The target is ATP synthase epsilon chain from Bacteria candidate phyla: MLRIMQLTIATTQNTTVYEGTIDQVNLPTENGTLTVFQNHIPSVVKLVPGVIQISSGGKTSKSLSISKGIALVDGSMIKITVSVATMQPLAKLVELRGNQQLLELKLQKVKSFGSVEEISQLICELEKVKADIKLAELYH

The starting binder is a nanobody, numbered sequentially along its chain: QVQLQESGGGLVQAGGSLRLSCAASGSISSIYSTTWYRQAPGKQREWVATMYSDGDANYASSVEGRFTLSRDNAKNTVYLQMNSLKPEDTAVYYCNLFYRGRSYWGQGTQVTVSS

Co-folded model of the target and the binder:
């Protein structure tokens, strides 16, 4: 009873990260994980940093971490655009957790006097490294 | 600032070998990972292999057993030894270096495998 869909994931700079036929995809949204399979109602979905899980052949076949993005869902087709996507862990968990810790310290130092732009950039970086940690945890 | 230099691409007959290099320059102490991707015309960018800071390496199933990563830490260089090359290995190969929370990309090196 596998229903198939066409999934395309690309970056905002038009690099295709994934393209293929799938059974379902799990998307990170503000309200938690959204599972999309064939005949999902047409939707525009805001994506938050987290892990996309792609299922094919009845099992999870691929996972990737993302920054913010948008998913356009249309019956049997899903088009996802993200600013950053990572298909393989970028580092071992100890290094990723170290990056998180450094970003948290840097954010604390600039909260009182940093520009809105600097603070916003650090928050985006921190949320992406948290997504990268989730991805790496799936590999162990 | 970190700069990457990719090299070693070229034209080779099927069954042949090439060795790609990804050399990082600048004041860097430790690279978290080095990843090779490839992209053939009209195709999506495909993950090939990743070497982590501890020396572990992972390979895509399409290249495992034929491609081997190695590293020279003194030169901050990772090598991709590509053996038993096939026409489907034809692509532009890109090196990605992940260092201190940031990704750095090279401009790519063309590998062409003729039958």
């Amino acid at each position: 009873m596998l229903r198939i869909m066409q999934l395309t994931i690309a970056t905002t700079q038009n690099t295709t990260v994934y393209e293929g036929t799938i059974d379902q995809v799990n998307l990170p949204t503000e309200n938690g994980t959204l599972t999309v399979f064939q005949n999902h109602i047409p939707s525009v979905v805001k994506l938050v940093p987290g892990v996309i899980q792609i299922s094919s052949g009845g099992k999870t076949s691929k996972s990737l971490s993302i920054s913010k993005g948008i998913a356009l869902v249309d019956g049997s087709m899903i088009k996802i655009t993200v600013s950053v996507a990572t298909m393989q862990p970028l580092a071992k968990l100890v290094e990723l957790r170290g990056n998180q810790q450094l970003l948290e310290l840097k954010l604390q130092k600039v909260k009182s006097f940093g520009s809105v732009e600097e603070i916003s950039q650090l928050i985006c970086e921190l949320e992406k490294v948290k997504a990268d940690i989730k991805l790496a945890e799936l590999y162990h | 600032q970190v700069q990457l230099q990719e090299s070693g691409g070229g034209l080779v007959q099927a069954g042949g070998s090439l060795r790609l290099s990804c050399a990082a320059s600048g004041s860097i102490s430790s690279i978290y990972s080095t990843t090779w991707y490839r992209q053939a015309p009209g195709k999506q960018r495909e993950w090939v292999a990743t070497m982590y800071s501890d020396g572990d390496a992972n390979y895509a199933s399409s290249v495992e057993g034929r491609f081997t990563l190695s590293r020279d830490n003194a030169k901050n260089t990772v090598y991709l030894q590509m053996n038993s090359l096939k026409p489907e290995d034809t692509a532009v190969y890109y090196c990605n270096l992940f260092y201190r929370g940031r990704s750095y990309w090279g401009q790519g090196t063309q590998v062409t495998v003729s039958s």

All structures and binding outcomes here are computational predictions, and none has been measured.

What happens when the binder's Tyr32 to His in CDR1 is paired with Ser53 to Leu in CDR2?

Predicted binding is far weaker than for the starting design. Tyr32 only grazes the target's Glu95, while Ser53 hydrogen-bonds to it. Leucine cannot make that bond, which may be why this design has no reliable pose, although either mutation could be responsible.

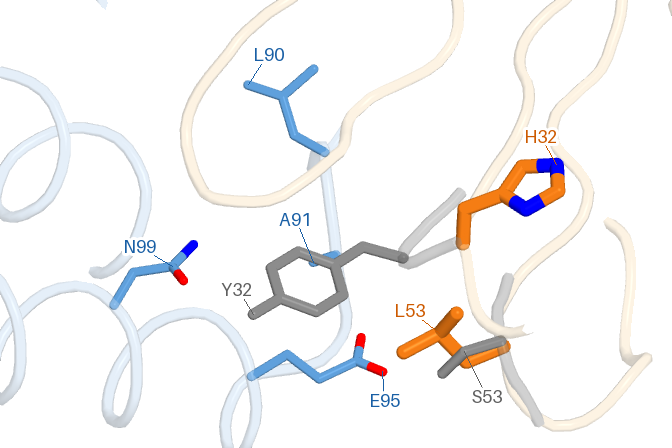
Ser53 to Leu and Tyr32 to His are overlaid on the earlier pose near target Glu95 and Asn99, with old side chains gray, new ones orange and target residues blue. In every panel, a dashed line is a polar contact in that particular model; the text counts only contacts that most of the models share.

How does the starting design respond to Ser53 to His with Asp56 to Glu?

The pair is predicted to be strongly deleterious, and the binder's placement becomes uncertain. Asp56 originally rests against the target's Lys92 and forms a salt bridge with it. Glutamate keeps the charge and histidine can still hydrogen-bond, so the difficulty may lie in fitting larger side chains into CDR2.

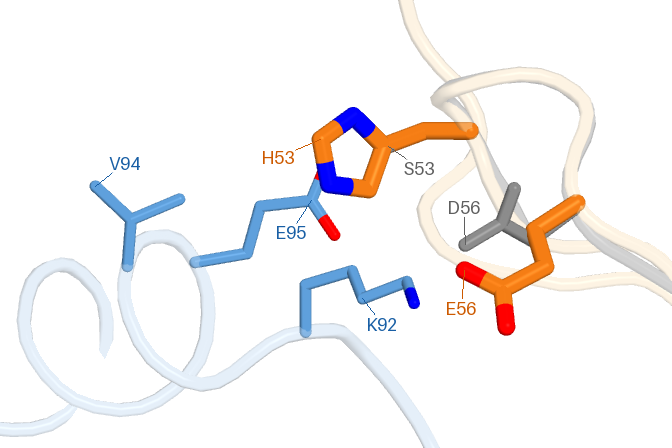
Asp56 to Glu and Ser53 to His are overlaid near target Lys92, Val94 and Glu95.

What about Phe98 to Ile and Arg100 to Lys, both in CDR3?

This design is predicted to bind much more weakly. Phe98 lies against the target's hydrophobic Leu90, Ala91 and Leu96, whereas Arg100 just brushes target Asn99. Isoleucine may cover that patch less well than a flat ring, but there is no dependable pose to confirm it.

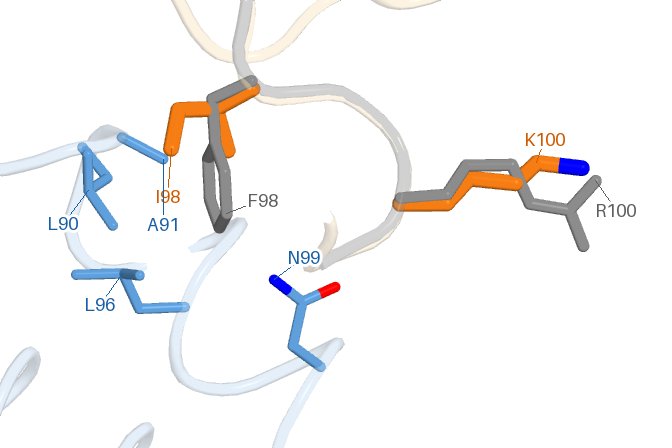
Phe98 to Ile and Arg100 to Lys are superimposed beside target Leu90, Ala91, Leu96 and Asn99.

What do the neighboring CDR1 mutations Tyr32 to Leu and Ser33 to Thr do?

They are predicted to diminish binding sharply, leaving no clear binding mode. In the starting design, Ser33 hydrogen-bonds to the backbone of target Leu90. Threonine retains the hydroxyl, but its extra methyl may crowd that close approach. The loss of the Tyr32 ring could also contribute.

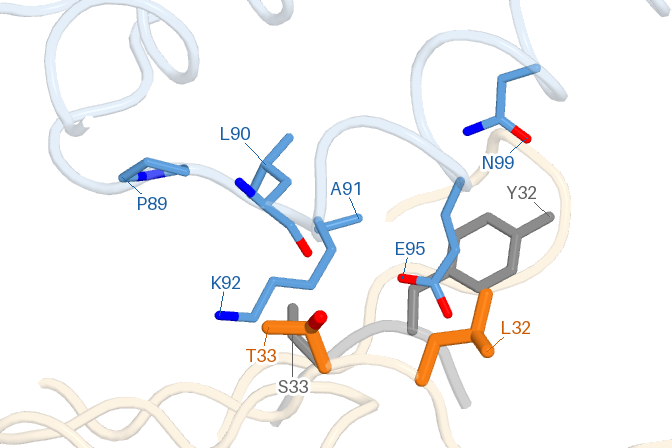
Ser33 to Thr and Tyr32 to Leu are overlaid near target Leu90, Ala91 and Glu95.

How does Ser53 to Asn fare alongside Arg100 to Val?

Predicted binding is much weaker, and the new contacts cannot be assigned with confidence. Asparagine is polar, yet it may not reproduce serine's short reach to target Glu95. Valine also removes a positive charge from CDR3, and the two effects cannot be separated.

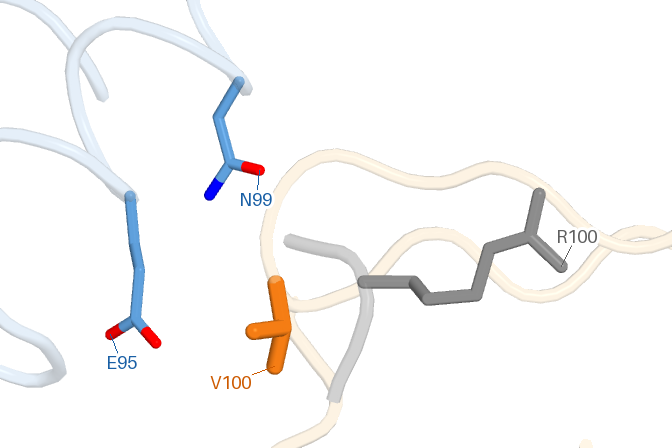
Arg100 to Val is shown with target Glu95 and Asn99.

What if Ser33 to Thr comes with Tyr52 to Phe?

The combination is predicted to be highly deleterious. Tyr52, in CDR2, sits against target Ala91 and Lys92 and hydrogen-bonds to the backbone of Pro89. Phenylalanine lacks the hydroxyl, so both mutations may disturb bonds to the same target loop. No trustworthy pose emerges.

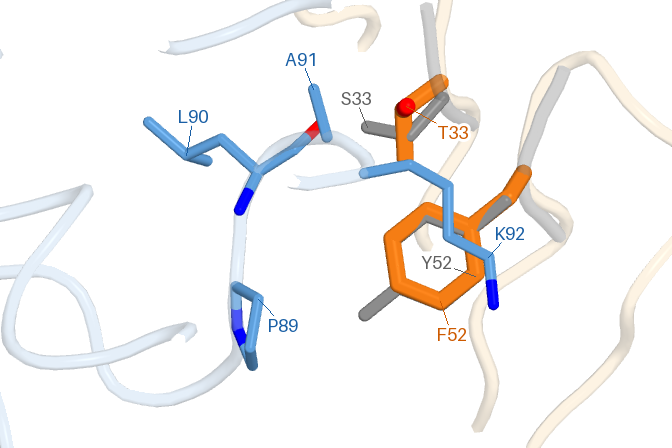
Tyr52 to Phe and Ser33 to Thr are superimposed beside target Pro89, Leu90, Ala91 and Lys92.

What comes of Thr50 to Asp in CDR2 and Ser103 to Asn in CDR3?

The binder is predicted to bind far more weakly, with no settled placement. Thr50 has only slight contact with target Gln88 and Pro89, as does Ser103 with target Leu90. Such light contacts do not explain the loss, though partly burying an unpaired aspartate could be costly.

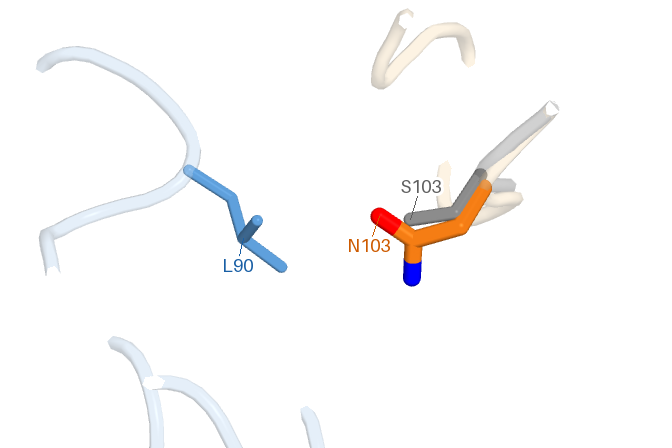
Ser103 to Asn is overlaid next to target Leu90.

How do Tyr32 to Arg and Asp56 to Tyr affect the binder?

They are predicted to diminish binding greatly, and the pose is unresolved. Tyrosine cannot replace the salt bridge from Asp56 to target Lys92, which is a plausible cause. Arginine could in principle pair with target Glu95, but nothing shows that it does.

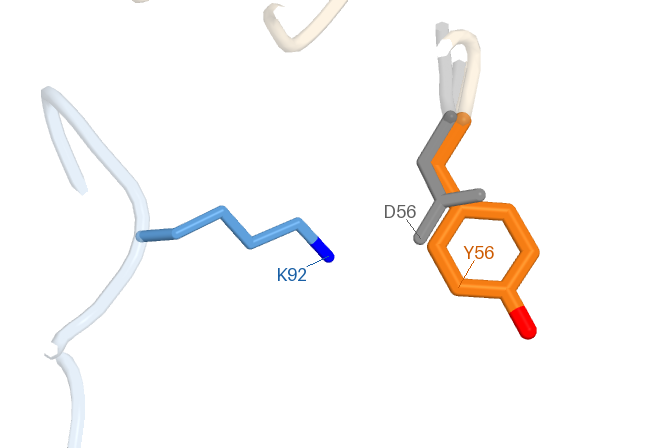
Asp56 to Tyr is superimposed next to target Lys92.

What is the effect of combining Tyr52 to Phe with Asp56 to Glu?

The pair is predicted to be roughly neutral, and the starting design remains the running best. The binder adopts a different pose, however. Phe52 now lies against target Val44, Val45, Lys46 and Ile70, and Glu56 forms its salt bridge with Lys46 instead of Lys92. A similar outcome can therefore conceal a different interface.

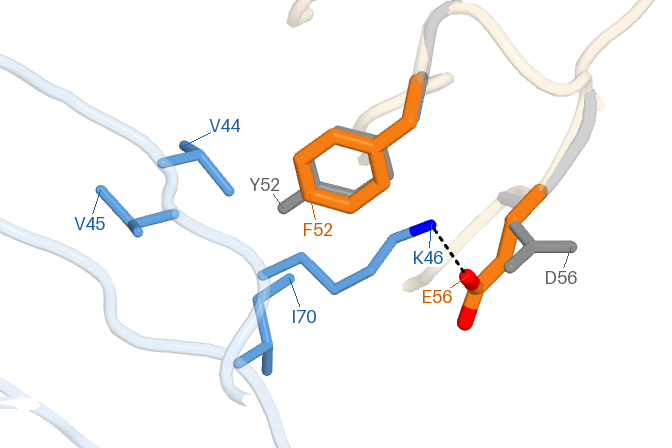
Tyr52 to Phe and Asp56 to Glu appear by target Val44, Val45, Lys46 and Ile70, with the old binder laid onto the new pose.

What follows from Ser33 to Ile together with Ser103 to Ile?

Predicted binding is far weaker, and no pose can be trusted. Both serines sit by target Leu90, where hydrophobic side chains might seem suitable. Ser33, though, bonds to that leucine's polar backbone, something an isoleucine side chain cannot do, and this may account for the loss.

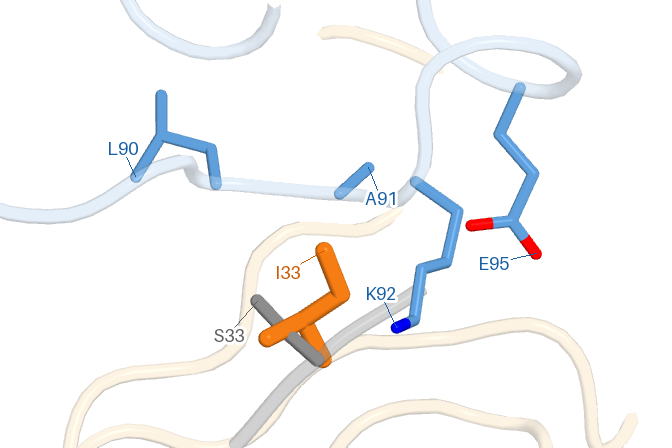
Ser33 to Ile is overlaid near target Leu90, Ala91, Lys92 and Glu95.

How does Tyr32 to His fare with Gly101 to Ala in CDR3?

This design is predicted to bind more tightly and becomes the running best, so both mutations carry forward. Gly101 only skims target Asn99, while alanine's methyl settles against both Asn99 and Leu103 on a target helix. His32 makes no lasting contact, and the binder's Tyr52 gains contact with target Leu90. The added packing is a likely explanation, although neither mutation is tested alone.

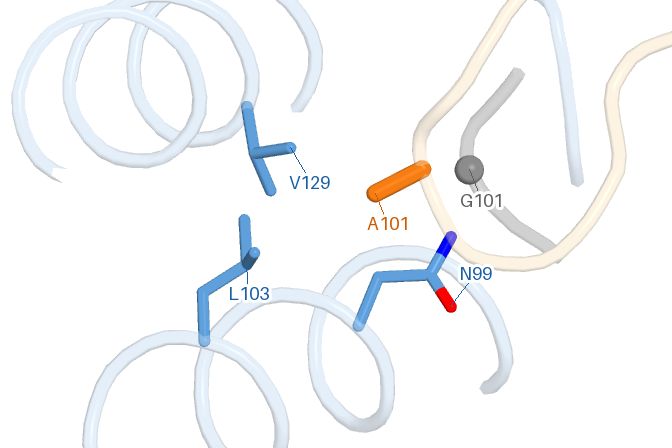
Gly101 to Ala is shown with target Asn99, Leu103 and Val129.

What happens when this running best receives Tyr52 to Phe and Ala101 to Asn?

The mutations are predicted to be strongly deleterious. The pose changes, taking Phe52 from the target's Pro89 to Lys92 loop over to Val44, Val45, Lys46 and Ile70. Asn101 gives up alanine's helix contacts and merely grazes target Ile41. Losing the tyrosine hydroxyl, the alanine packing or both may destabilize the original arrangement.

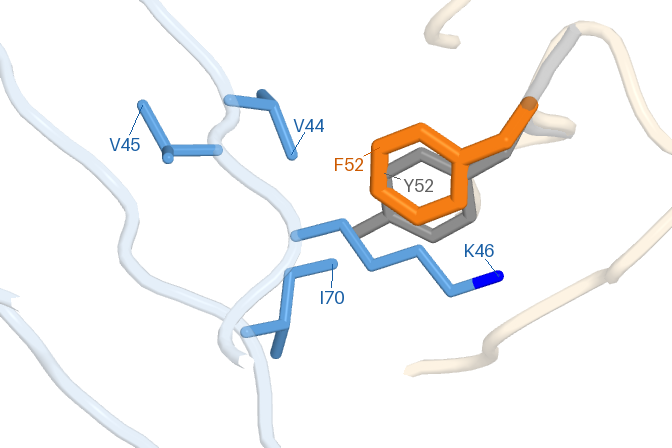
Tyr52 to Phe is shown in the new pose with target Val44, Val45, Lys46 and Ile70.

And if Tyr52 to Phe is paired with Arg102 to Lys?

Predicted binding is much weaker than for the running best. Arg102, in CDR3, leans on target Glu125 and forms a salt bridge with it. Lysine keeps the charge but finds no steady partner in the altered pose, where Phe52 again meets the target patch around Val44 and Ile70.

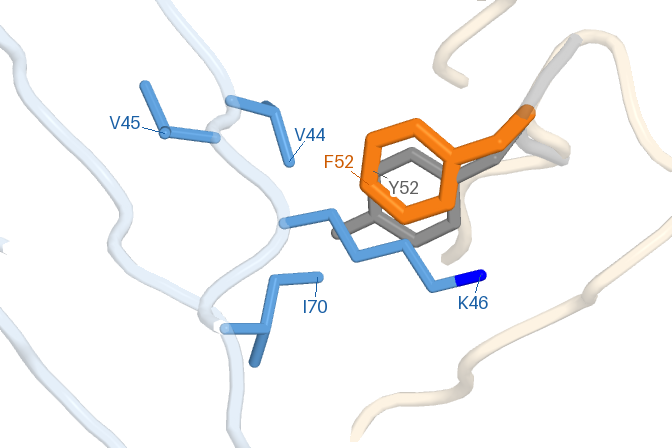
Target Val44, Val45, Lys46 and Ile70 are drawn around Tyr52 to Phe in the new pose.

What about Tyr52 to Phe with Asn58 to Gln, also in CDR2?

This pair too is predicted to diminish binding severely. Asn58 has no stable target contact, while Gln58 joins Phe52 against target Ile70 in a changed pose. Every design containing Phe52 either moves or lacks a reliable pose, which suggests that the tyrosine's bond to target Pro89 helps hold the binder in place.

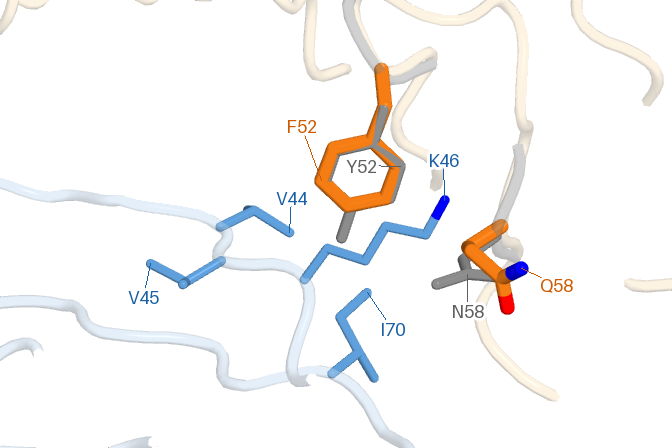
Tyr52 to Phe and Asn58 to Gln appear in the new pose beside target Val44, Val45, Lys46 and Ile70.

How does the running best respond to Asp54 to Glu in CDR2 and Ser103 to Leu?

It is predicted to bind more weakly. Asp54 forms a salt bridge with target Lys92, but the longer glutamate ends up near the like charge of target Glu95. Leu103 does nestle against target Leu90. However, the pose shifts, the binder's Arg45 loses contact with target Met87, and Tyr52 loses its bond to target Pro89 and its packing against Leu90. These costs appear to outweigh the new contact.

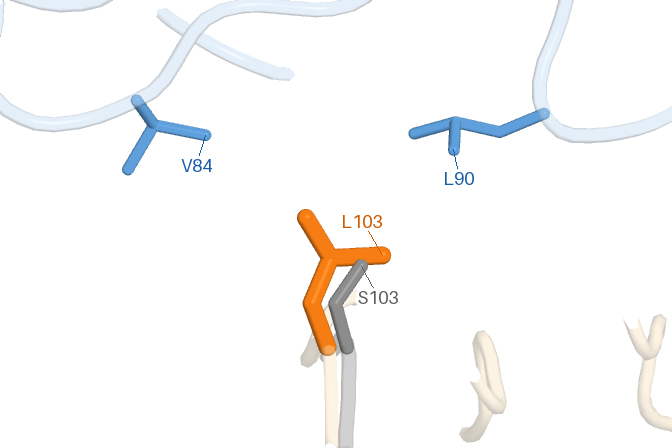
Ser103 to Leu is shown with target Val84 and Leu90.

What do Ser33 to Arg and the CDR3 mutation Asn96 to Ser bring?

Predicted binding is far weaker, with no convincing placement. The binder's Asn96 has only a glancing contact with target Leu90, so suspicion falls more on replacing the small, backbone-bonded Ser33 with bulky arginine. That fits the threonine and isoleucine designs, though each also carries another mutation.

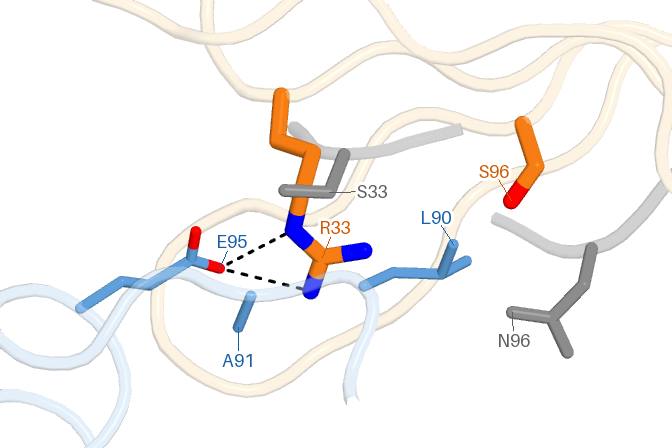
Ser33 to Arg and Asn96 to Ser are shown with target Leu90, Ala91 and Glu95.

What is the effect of Phe98 to Tyr with Arg100 to Gly?

The pair is predicted to be beneficial, and both mutations join the running best. Tyr98 keeps the ring's contacts with target Leu90, Ala91 and Leu96 and adds a hydrogen bond to Asn99. Arg100 sits near the target's positive Lys106 in the previous running best, whereas uncharged Gly100 just brushes target Asn99. The new bond and the relief of repulsion may both contribute.

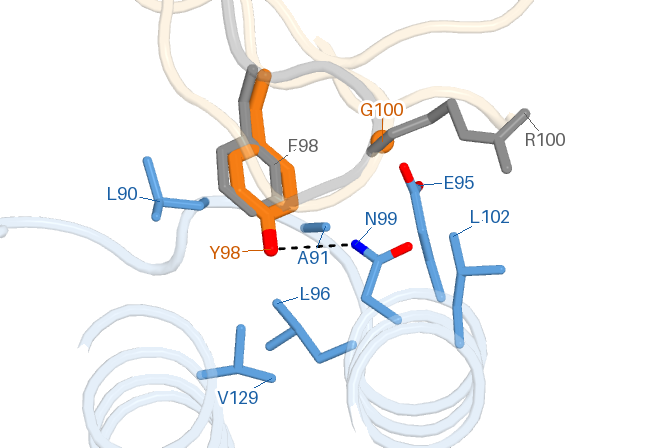
Phe98 to Tyr and Arg100 to Gly are shown with target Leu90, Ala91, Leu96 and Asn99.

How do Asp56 to Glu and Ala101 to Phe fare on this background?

They are predicted to diminish binding and are not kept. Glu56 retains the salt bridge to target Lys92 but loses aspartate's packing there. Phe101 contacts target Glu95, Leu96 and Asn99 while giving up Leu103, and the binder's His32 gains contact with target Ala91 and Glu95, hydrogen-bonding to the latter. Meanwhile Tyr98 loses target Leu96, and framework residues Tyr37 and Arg45 lose target Met87. The larger side chains seem to gain contacts at the expense of existing ones.

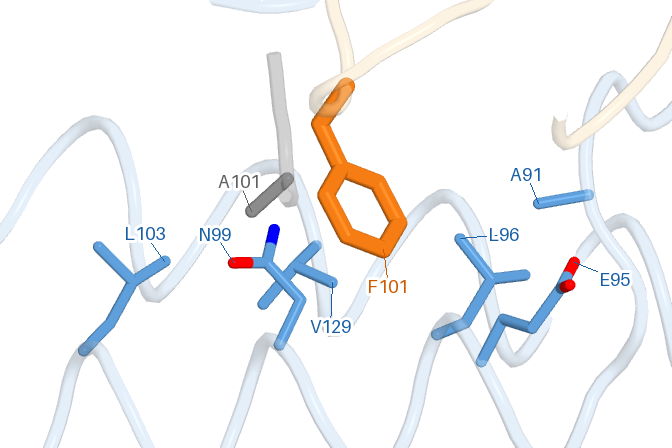
Ala101 to Phe is shown with target Glu95, Leu96, Asn99 and Leu103.

The overall best design carries Tyr32 to His, Phe98 to Tyr, Arg100 to Gly and Gly101 to Ala. Its interface is confidently modelled, and it is predicted to bind far more tightly than the starting design.

Its sequence is: QVQLQESGGGLVQAGGSLRLSCAASGSISSIHSTTWYRQAPGKQREWVATMYSDGDANYASSVEGRFTLSRDNAKNTVYLQMNSLKPEDTAVYYCNLYYGARSYWGQGTQVTVSS

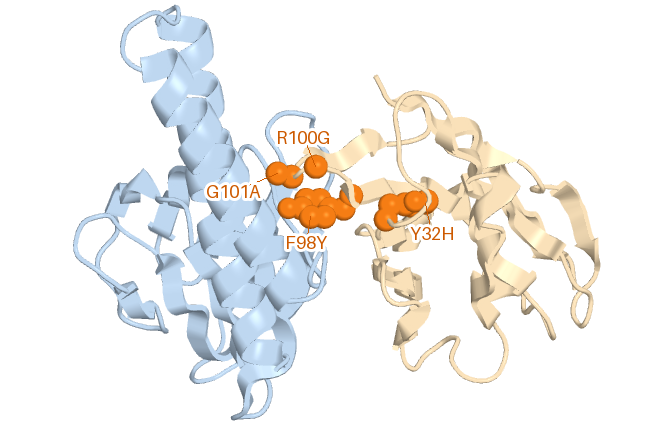
The whole final complex has the target in pale blue and the binder in pale orange, with side chains that differ from the start as orange spheres.

The predictions favor a binder that grips the target's Pro89 to Lys92 loop, with a small Ser33 and an aromatic Tyr52 each offering a hydroxyl to its backbone. They favor short acidic side chains at binder positions 54 and 56 for target Lys92, Ser53 for target Glu95, and Arg102 for target Glu125. In CDR3, the preferred combination is a tyrosine at 98 that covers the hydrophobic patch and bonds to target Asn99, an uncharged glycine at 100, and a compact alanine at 101. The framework's Tyr37, Gln44, Arg45 and Trp47 add contacts around target Thr16, Met87 and Gln88, though no mutation tests them.

Because the mutations come in pairs, the cautions are inferences. The predictions disfavor enlarging binder positions 33 or 53, removing the Tyr52 hydroxyl or the ring at 98, lengthening the CDR2 aspartates, and going beyond alanine in size at 101.